# Recognition of a putative RNA binding protein by a minibinder

A surface that mixes hydrocarbon with charge poses a problem for any partner: covering nonpolar groups is favorable, but stripping water from their charged neighbors is costly. The site studied here, on a putative RNA binding protein from Gammaproteobacteria, set leucine, proline, methionine and alanine among histidine, acids and arginines. The binder was a helical chain of 69 residues.

Target sequence: MPTLNNSQKRHLKALAHHRKPVVIIGAGGLTPAVMHEILLALDHHELVKIRINTEEREDREAMIVEICEAAEATLVQRIGHIATLFRRNLDSPRIELP

Starting binder sequence: MIEQLYRRFRGYLEDFKRNLPSMKDPRMISFEAEFTLSLLRKTVPEEDLGRFRDIIDQLEQIAEDAKRQ

Modelled complex:
Amino acid sequence: MPTLNNSQKRHLKALAHHRKPVVIIGAGGLTPAVMHEILLALDHHELVKIRINTEEREDREAMIVEICEAAEATLVQRIGHIATLFRRNLDSPRIELP
Amino acid sequence: MIEQLYRRFRGYLEDFKRNLPSMKDPRMISFEAEFTLSLLRKTVPEEDLGRFRDIIDQLEQIAEDAKRQ
Repeated sequence: MPTLNNSQKRHLKALAHHRKPVVIIGAGGLTPAVMHEILLALDHHELVKIRINTEEREDREAMIVEICEAAEATLVQRIGHIATLFRRNLDSPRIELP
Repeated sequence: MIEQLYRRFRGYLEDFKRNLPSMKDPRMISFEAEFTLSLLRKTVPEEDLGRFRDIIDQLEQIAEDAKRQ
């Protein structure tokens, strides 16, 4: 999993500020279909927000770890139920990092 | 129970296989197969994994085939 420095994280947080979550994880949890949606969103946008509608904080934190490991993505920020993820698309880069 | 878990994972497998012909990126294919395997192994008690061998074998084959592309 690539490590982002503080300047890069700040840049990504600013870019993500006005973005809407593109994937919502509901009561069914992290199913293969939901994971597929996350992977497609990362390929297309590199920087995505997901909303995790679980009630237990521990369950959300575990799910975020699982998503980042499976997608090989980096957690940029987590605020409440919203996780901001980043994964460089080496074939078709979108976002320049400082 | 185990029978409900089997039907759940059988459903995941069948949905995945239905979508496979339209999936063009081998990396996405292998990711979904490997993620489903990981979820199965975390959800199904170790002593019951043998009951899921048909599902496990198919997912492993799909992942291996995708990596060879």

All structures and binding effects were computed rather than measured, and however plausible, they remain predictions. Each mutant was compared with the parent sequence, the best design up to that point. The starting binder had no reliable placement on the target.

## M28S

M28S, in the binder's second helix, was predicted to weaken binding and was not kept. A long, nonpolar side chain became a short, polar one, but neither design docked convincingly, so no contact could explain the difference.

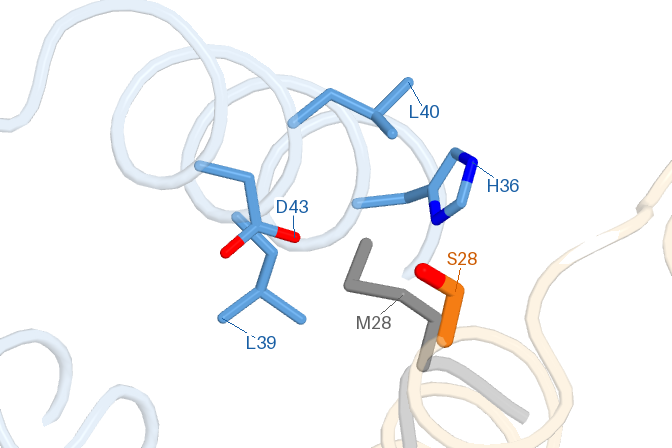
M28S is shown with the old side chain in gray, the new one in orange, and target H36, L39, L40 and D43 in blue. Only one of the repeated predictions is pictured each time, with dashes for its possible hydrogen bonds; the text counts only contacts that most of the models share.

## E32T and T36L

With E32T and T36L together in the second helix, predicted binding was reduced. The pair removed a negative charge and added hydrocarbon, yet the binder's placement stayed uncertain and neither mutation could be singled out. The starting sequence remained the parent.

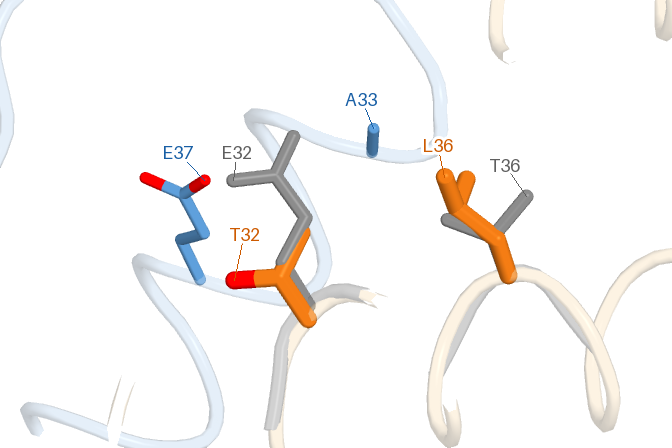
E32T and T36L appear with target A33 and E37, the old binder laid onto the new pose.

## L39I

L39I, farther along the same helix, lowered predicted affinity and was dropped. Isoleucine branches nearer the backbone than leucine and generally suits helices less well, but without a dependable complex the cause remained open.

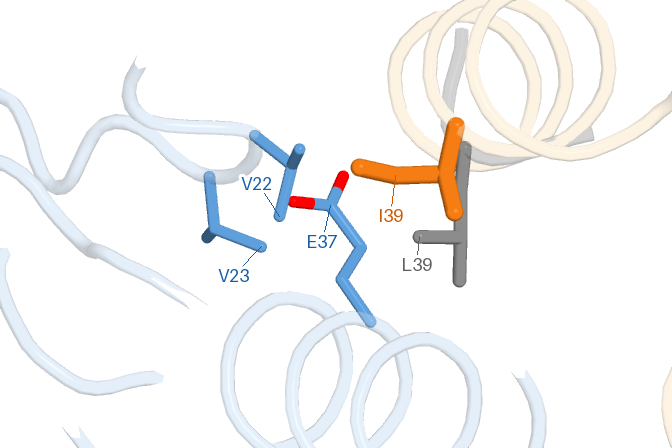
L39I is drawn with target V22, V23 and E37, the old binder superimposed on the new pose.

## D25N

When D25N was made in the loop between the binder's first two helices, the modelled interface improved greatly. The binder now took a defined position, with its N25 lying against target D43 and hydrogen bonding to it. Aspartate would probably repel that carboxylate, whereas the similarly sized asparagine is neutral and can donate a hydrogen bond. This mutant became the parent sequence.

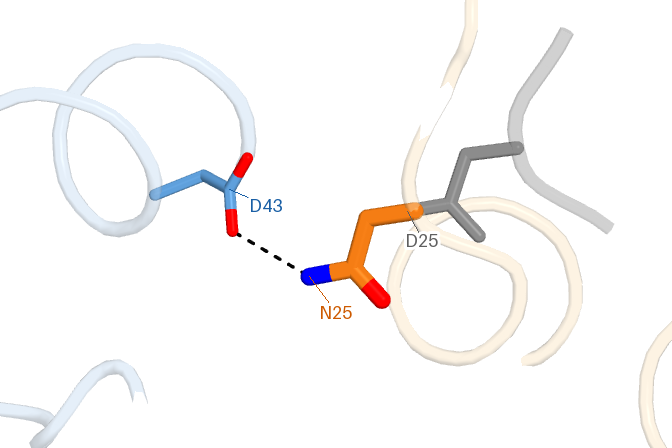
D25N is shown beside target D43.

## F35K

Predicted binding was far weaker after F35K in the second helix. The binder's phenylalanine had rested against target L30, T31, P32, M35, E66 and A70, but the lysine mutant could not be placed reliably. A flexible, charged side chain was presumably a poor substitute for a broad ring on this largely nonpolar patch, and phenylalanine stayed.

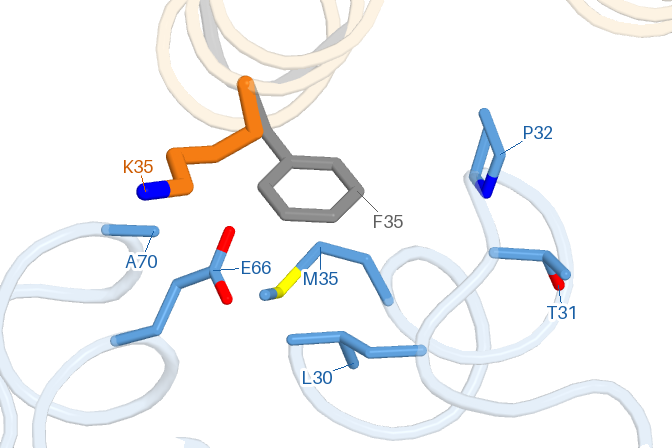
The F35K mutant is laid onto the earlier pose, with target L30, T31, P32, M35, E66 and A70.

## M23R

The loop mutation M23R sharply reduced predicted binding and was discarded. Methionine had touched target H36, and arginine kept that contact while adding a hydrogen bond. However, binder N19 lost its contact with target H36, and binder N25 its hydrogen bond to target D43. The new bond seemed to come at the expense of the surrounding arrangement.

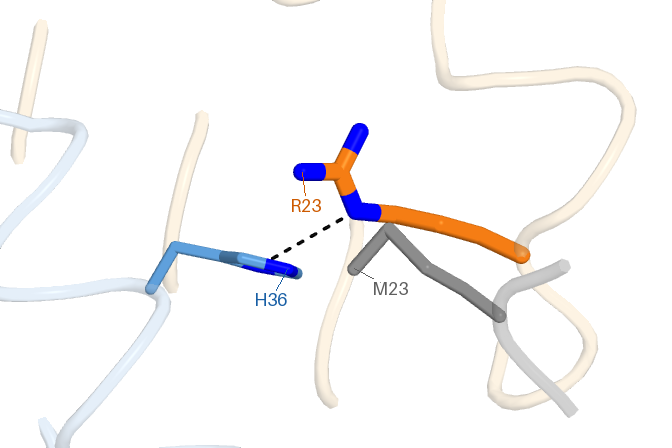
M23R is shown beside target H36.

## F31I and E32L

Together, F31I and E32L in the second helix gave higher predicted affinity. Binder F31 had reached target L39, A71, E72 and R87, while isoleucine touched only target L39. Binder E32 had hydrogen bonded to target H36, while leucine lay across target M35, H36 and L39.

Elsewhere, binder N19 parted from target H36, binder F35 left target T31, and binder R27 approached the like-charged target R87. Broader nonpolar packing by the leucine may have outweighed these costs, although the mutations were not separated. Both were carried forward.

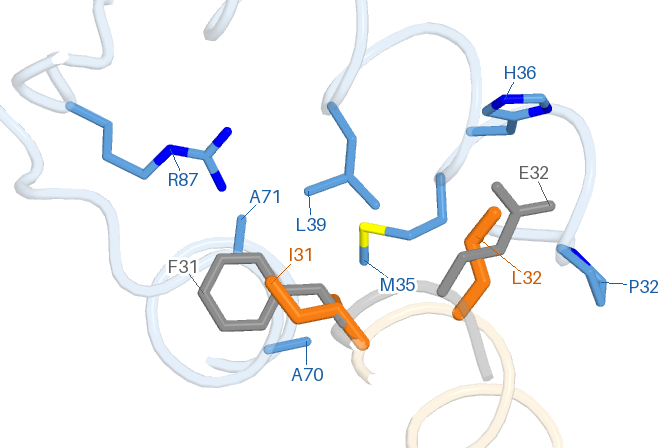
F31I and E32L appear among target P32, M35, H36, L39, A70, A71 and R87.

## F35M

With F35M, the modelled interface deteriorated severely. Methionine preserved the ring's contacts with target L30, P32 and M35 and exchanged target E66 for T31, while binder L39 lost touch with target P32. Nonpolar character alone was apparently insufficient, suggesting that the ring's flat, rigid shape mattered. The parent sequence was retained.

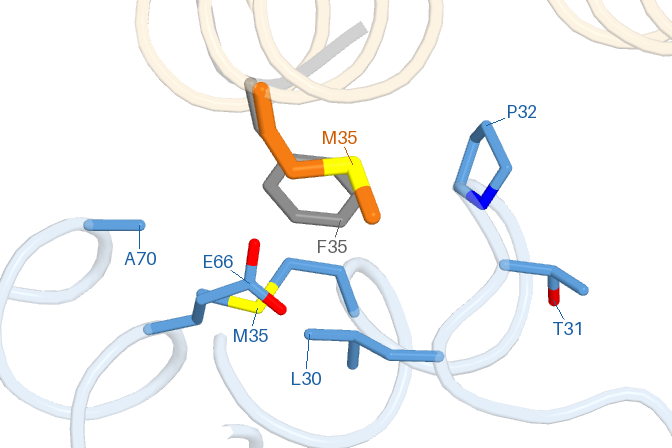
F35M is drawn with target L30, T31, P32, M35, E66 and A70.

## Y12F and F35I

Combining Y12F in the first helix with F35I in the second was predicted to weaken binding greatly. Binder Y12 and F35 had both met target P32, but the mutant had no trustworthy docking position. Loss of the ring at binder position 35 was a plausible cause, though the missing tyrosine hydroxyl could also have contributed. Neither mutation was kept.

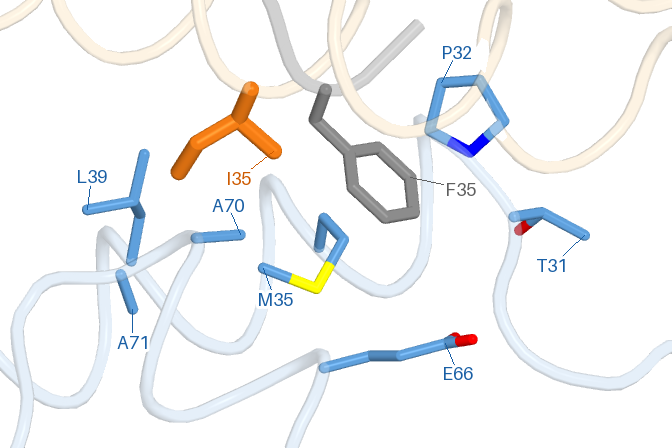
F35I is shown with target T31, P32, M35, L39, E66, A70 and A71.

## M28Y and I31F

Predicted affinity was much lower for M28Y with I31F, and the parent sequence stood. Binder M28 had lain against target H36, L39 and L40. Tyrosine kept the leucine contacts and hydrogen bonded to target D43 and R87, while the restored binder F31 found no lasting partner in place of isoleucine's contact with target L39.

The binder also lost the N25 hydrogen bond to target D43, the R27 salt bridge to target E72, and the L39 contact with target P32. The two bulky rings may have shifted the helix.

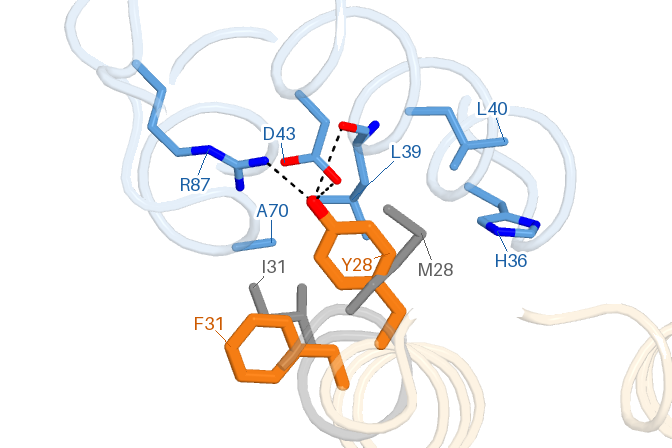
M28Y and I31F appear with target H36, L39, L40, D43, A70 and R87.

## F35R and T36M

The adjacent second-helix mutations F35R and T36M left predicted binding far weaker and were not retained. Both original residues had covered target P32, whereas the mutant lacked a well-defined placement. As with lysine, a charge at binder position 35 probably suited the patch poorly, but the methionine's share was unknown.

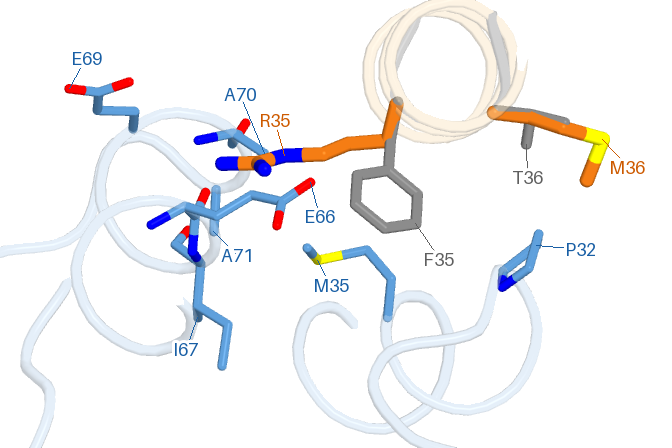
The F35R and T36M mutant is laid onto the earlier pose, with target P32, M35, E66, I67, E69, A70 and A71.

## M23E and L39R

With M23E in the loop and L39R in the second helix, predicted binding was greatly reduced. Binder E23 hydrogen bonded to target H36, where methionine had packed. Binder R39 traded leucine's contact with target P32 for a salt bridge to target E66, and lay against target L30, hydrogen bonding to its backbone.

Meanwhile, binder K42 lost its own bridge to target E66, and binder N25 its bond to target D43. The new polar interactions appeared to displace existing ones, and both mutations were dropped.

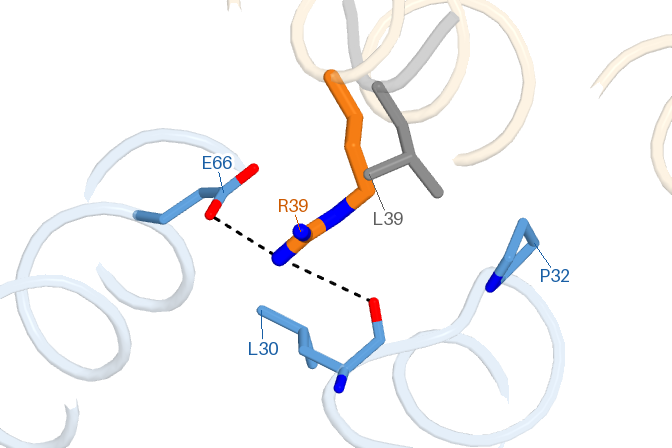
L39R is drawn with target L30, P32 and E66.

## L32K

L32K was predicted to weaken binding. Leucine had spanned target M35, H36 and L39, whereas lysine touched target P32 and H36 and hydrogen bonded to the histidine. That bond seemingly did not repay the lost packing against methionine and leucine, so the parent sequence kept L32.

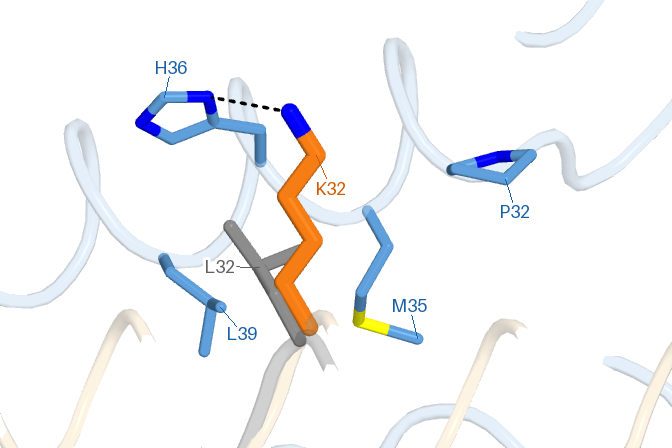
L32K is shown with target P32, M35, H36 and L39.

## Q4E and S30R

The modelled interface improved with Q4E in the first helix and S30R in the second. Binder position 4 made no persistent target contact in either form. Nor had binder S30, but arginine reached target E72 and formed a salt bridge.

Binder I31 gained contacts with target A71 and E72, and binder R27 with target R87, while binder F35 left target E66. The bridge offered the likeliest explanation, although an effect of Q4E could not be excluded. Both entered the parent sequence.

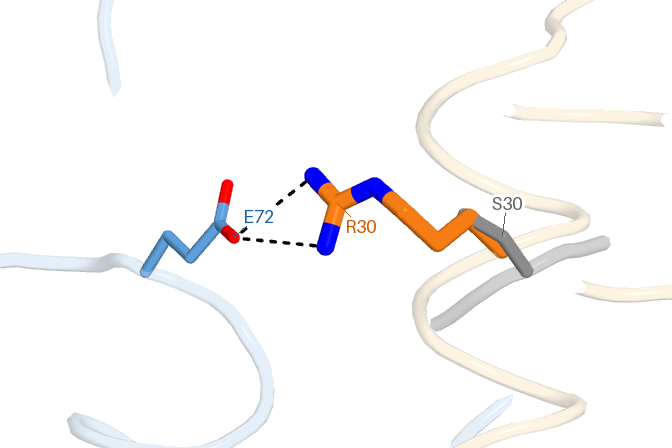
S30R is shown beside target E72.

## I31H

Predicted affinity was lower after I31H. Histidine maintained isoleucine's contacts with target L39 and E72 but not A71. Binder R30 also lost its bridge to target E72, and binder R27 moved away from target R87. A polar ring probably fitted here less well than a compact hydrocarbon, and isoleucine was retained.

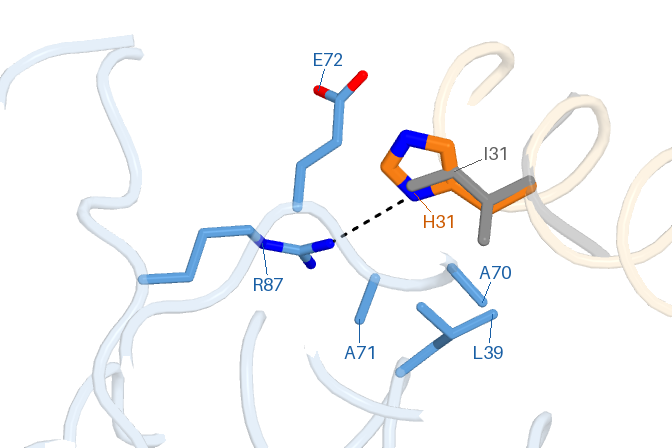
I31H appears with target L39, A70, A71, E72 and R87.

## M28D

M28D was predicted to strengthen binding and was kept. In this parent sequence, methionine touched target L39, L40 and D43. Aspartate still met target L39 and formed a salt bridge with target R87, while binder N19 regained target H36. These gains apparently outweighed placing a carboxylate near target D43.

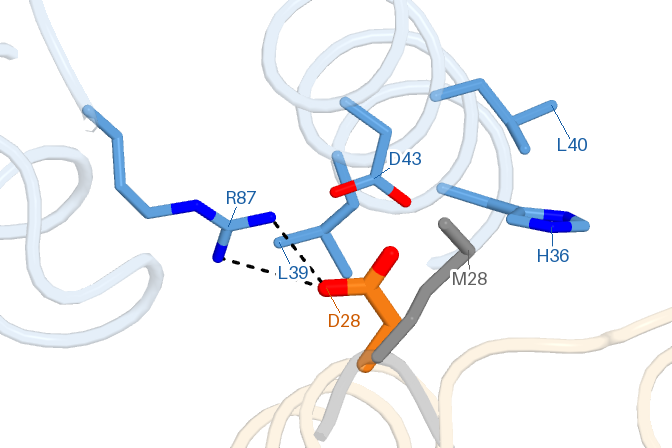
M28D is drawn with target H36, L39, L40, D43 and R87.

## The resulting binder

The best design overall carried Q4E, D25N, M28D, S30R, F31I and E32L. Its interface was modelled with confidence, and its predicted binding was far stronger than that of the starting sequence.

Final binder sequence: MIEELYRRFRGYLEDFKRNLPSMKNPRDIRILAEFTLSLLRKTVPEEDLGRFRDIIDQLEQIAEDAKRQ

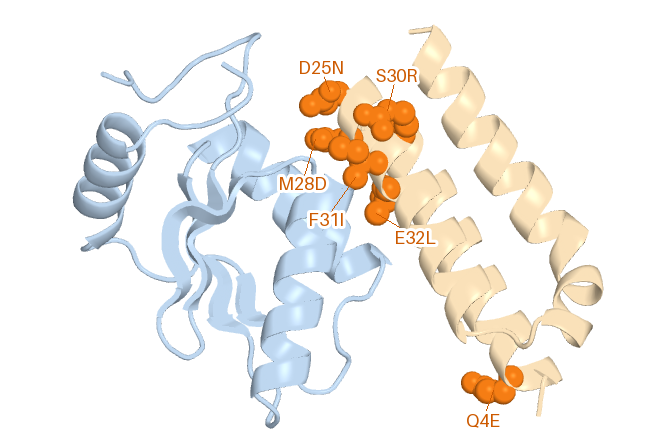
The whole complex is shown with the target in pale blue, the binder in pale orange, and side chains that differ from the start as orange spheres.

## What the predictions favored

The predictions favored a nonpolar face on the binder's second helix. Phenylalanine at binder position 35 covered target L30, T31, P32 and M35, with binder Y12, T36 and L39 also gathered around the proline. Leucine at binder position 32 and isoleucine at 31 extended this face across target H36, L39 and A71, while binder N19 and M23 flanked the histidine.

Around that face, the preferred side chains complemented the target's charges: a neutral hydrogen bond donor at binder position 25 for target D43, aspartate at 28 for target R87, arginines at 27 and 30 for target E72, and lysine at 42 for target E66. Of these, binder R27 and K42 were never varied, and R30 was introduced only as part of a pair.

The predictions argued against replacing binder F35, putting a charge at binder position 23 or 32, placing an acid at 25, or crowding 28 and 31 with rings. They also disfavored new hydrogen bonds that came at the cost of nonpolar packing or of the link between binder N25 and target D43.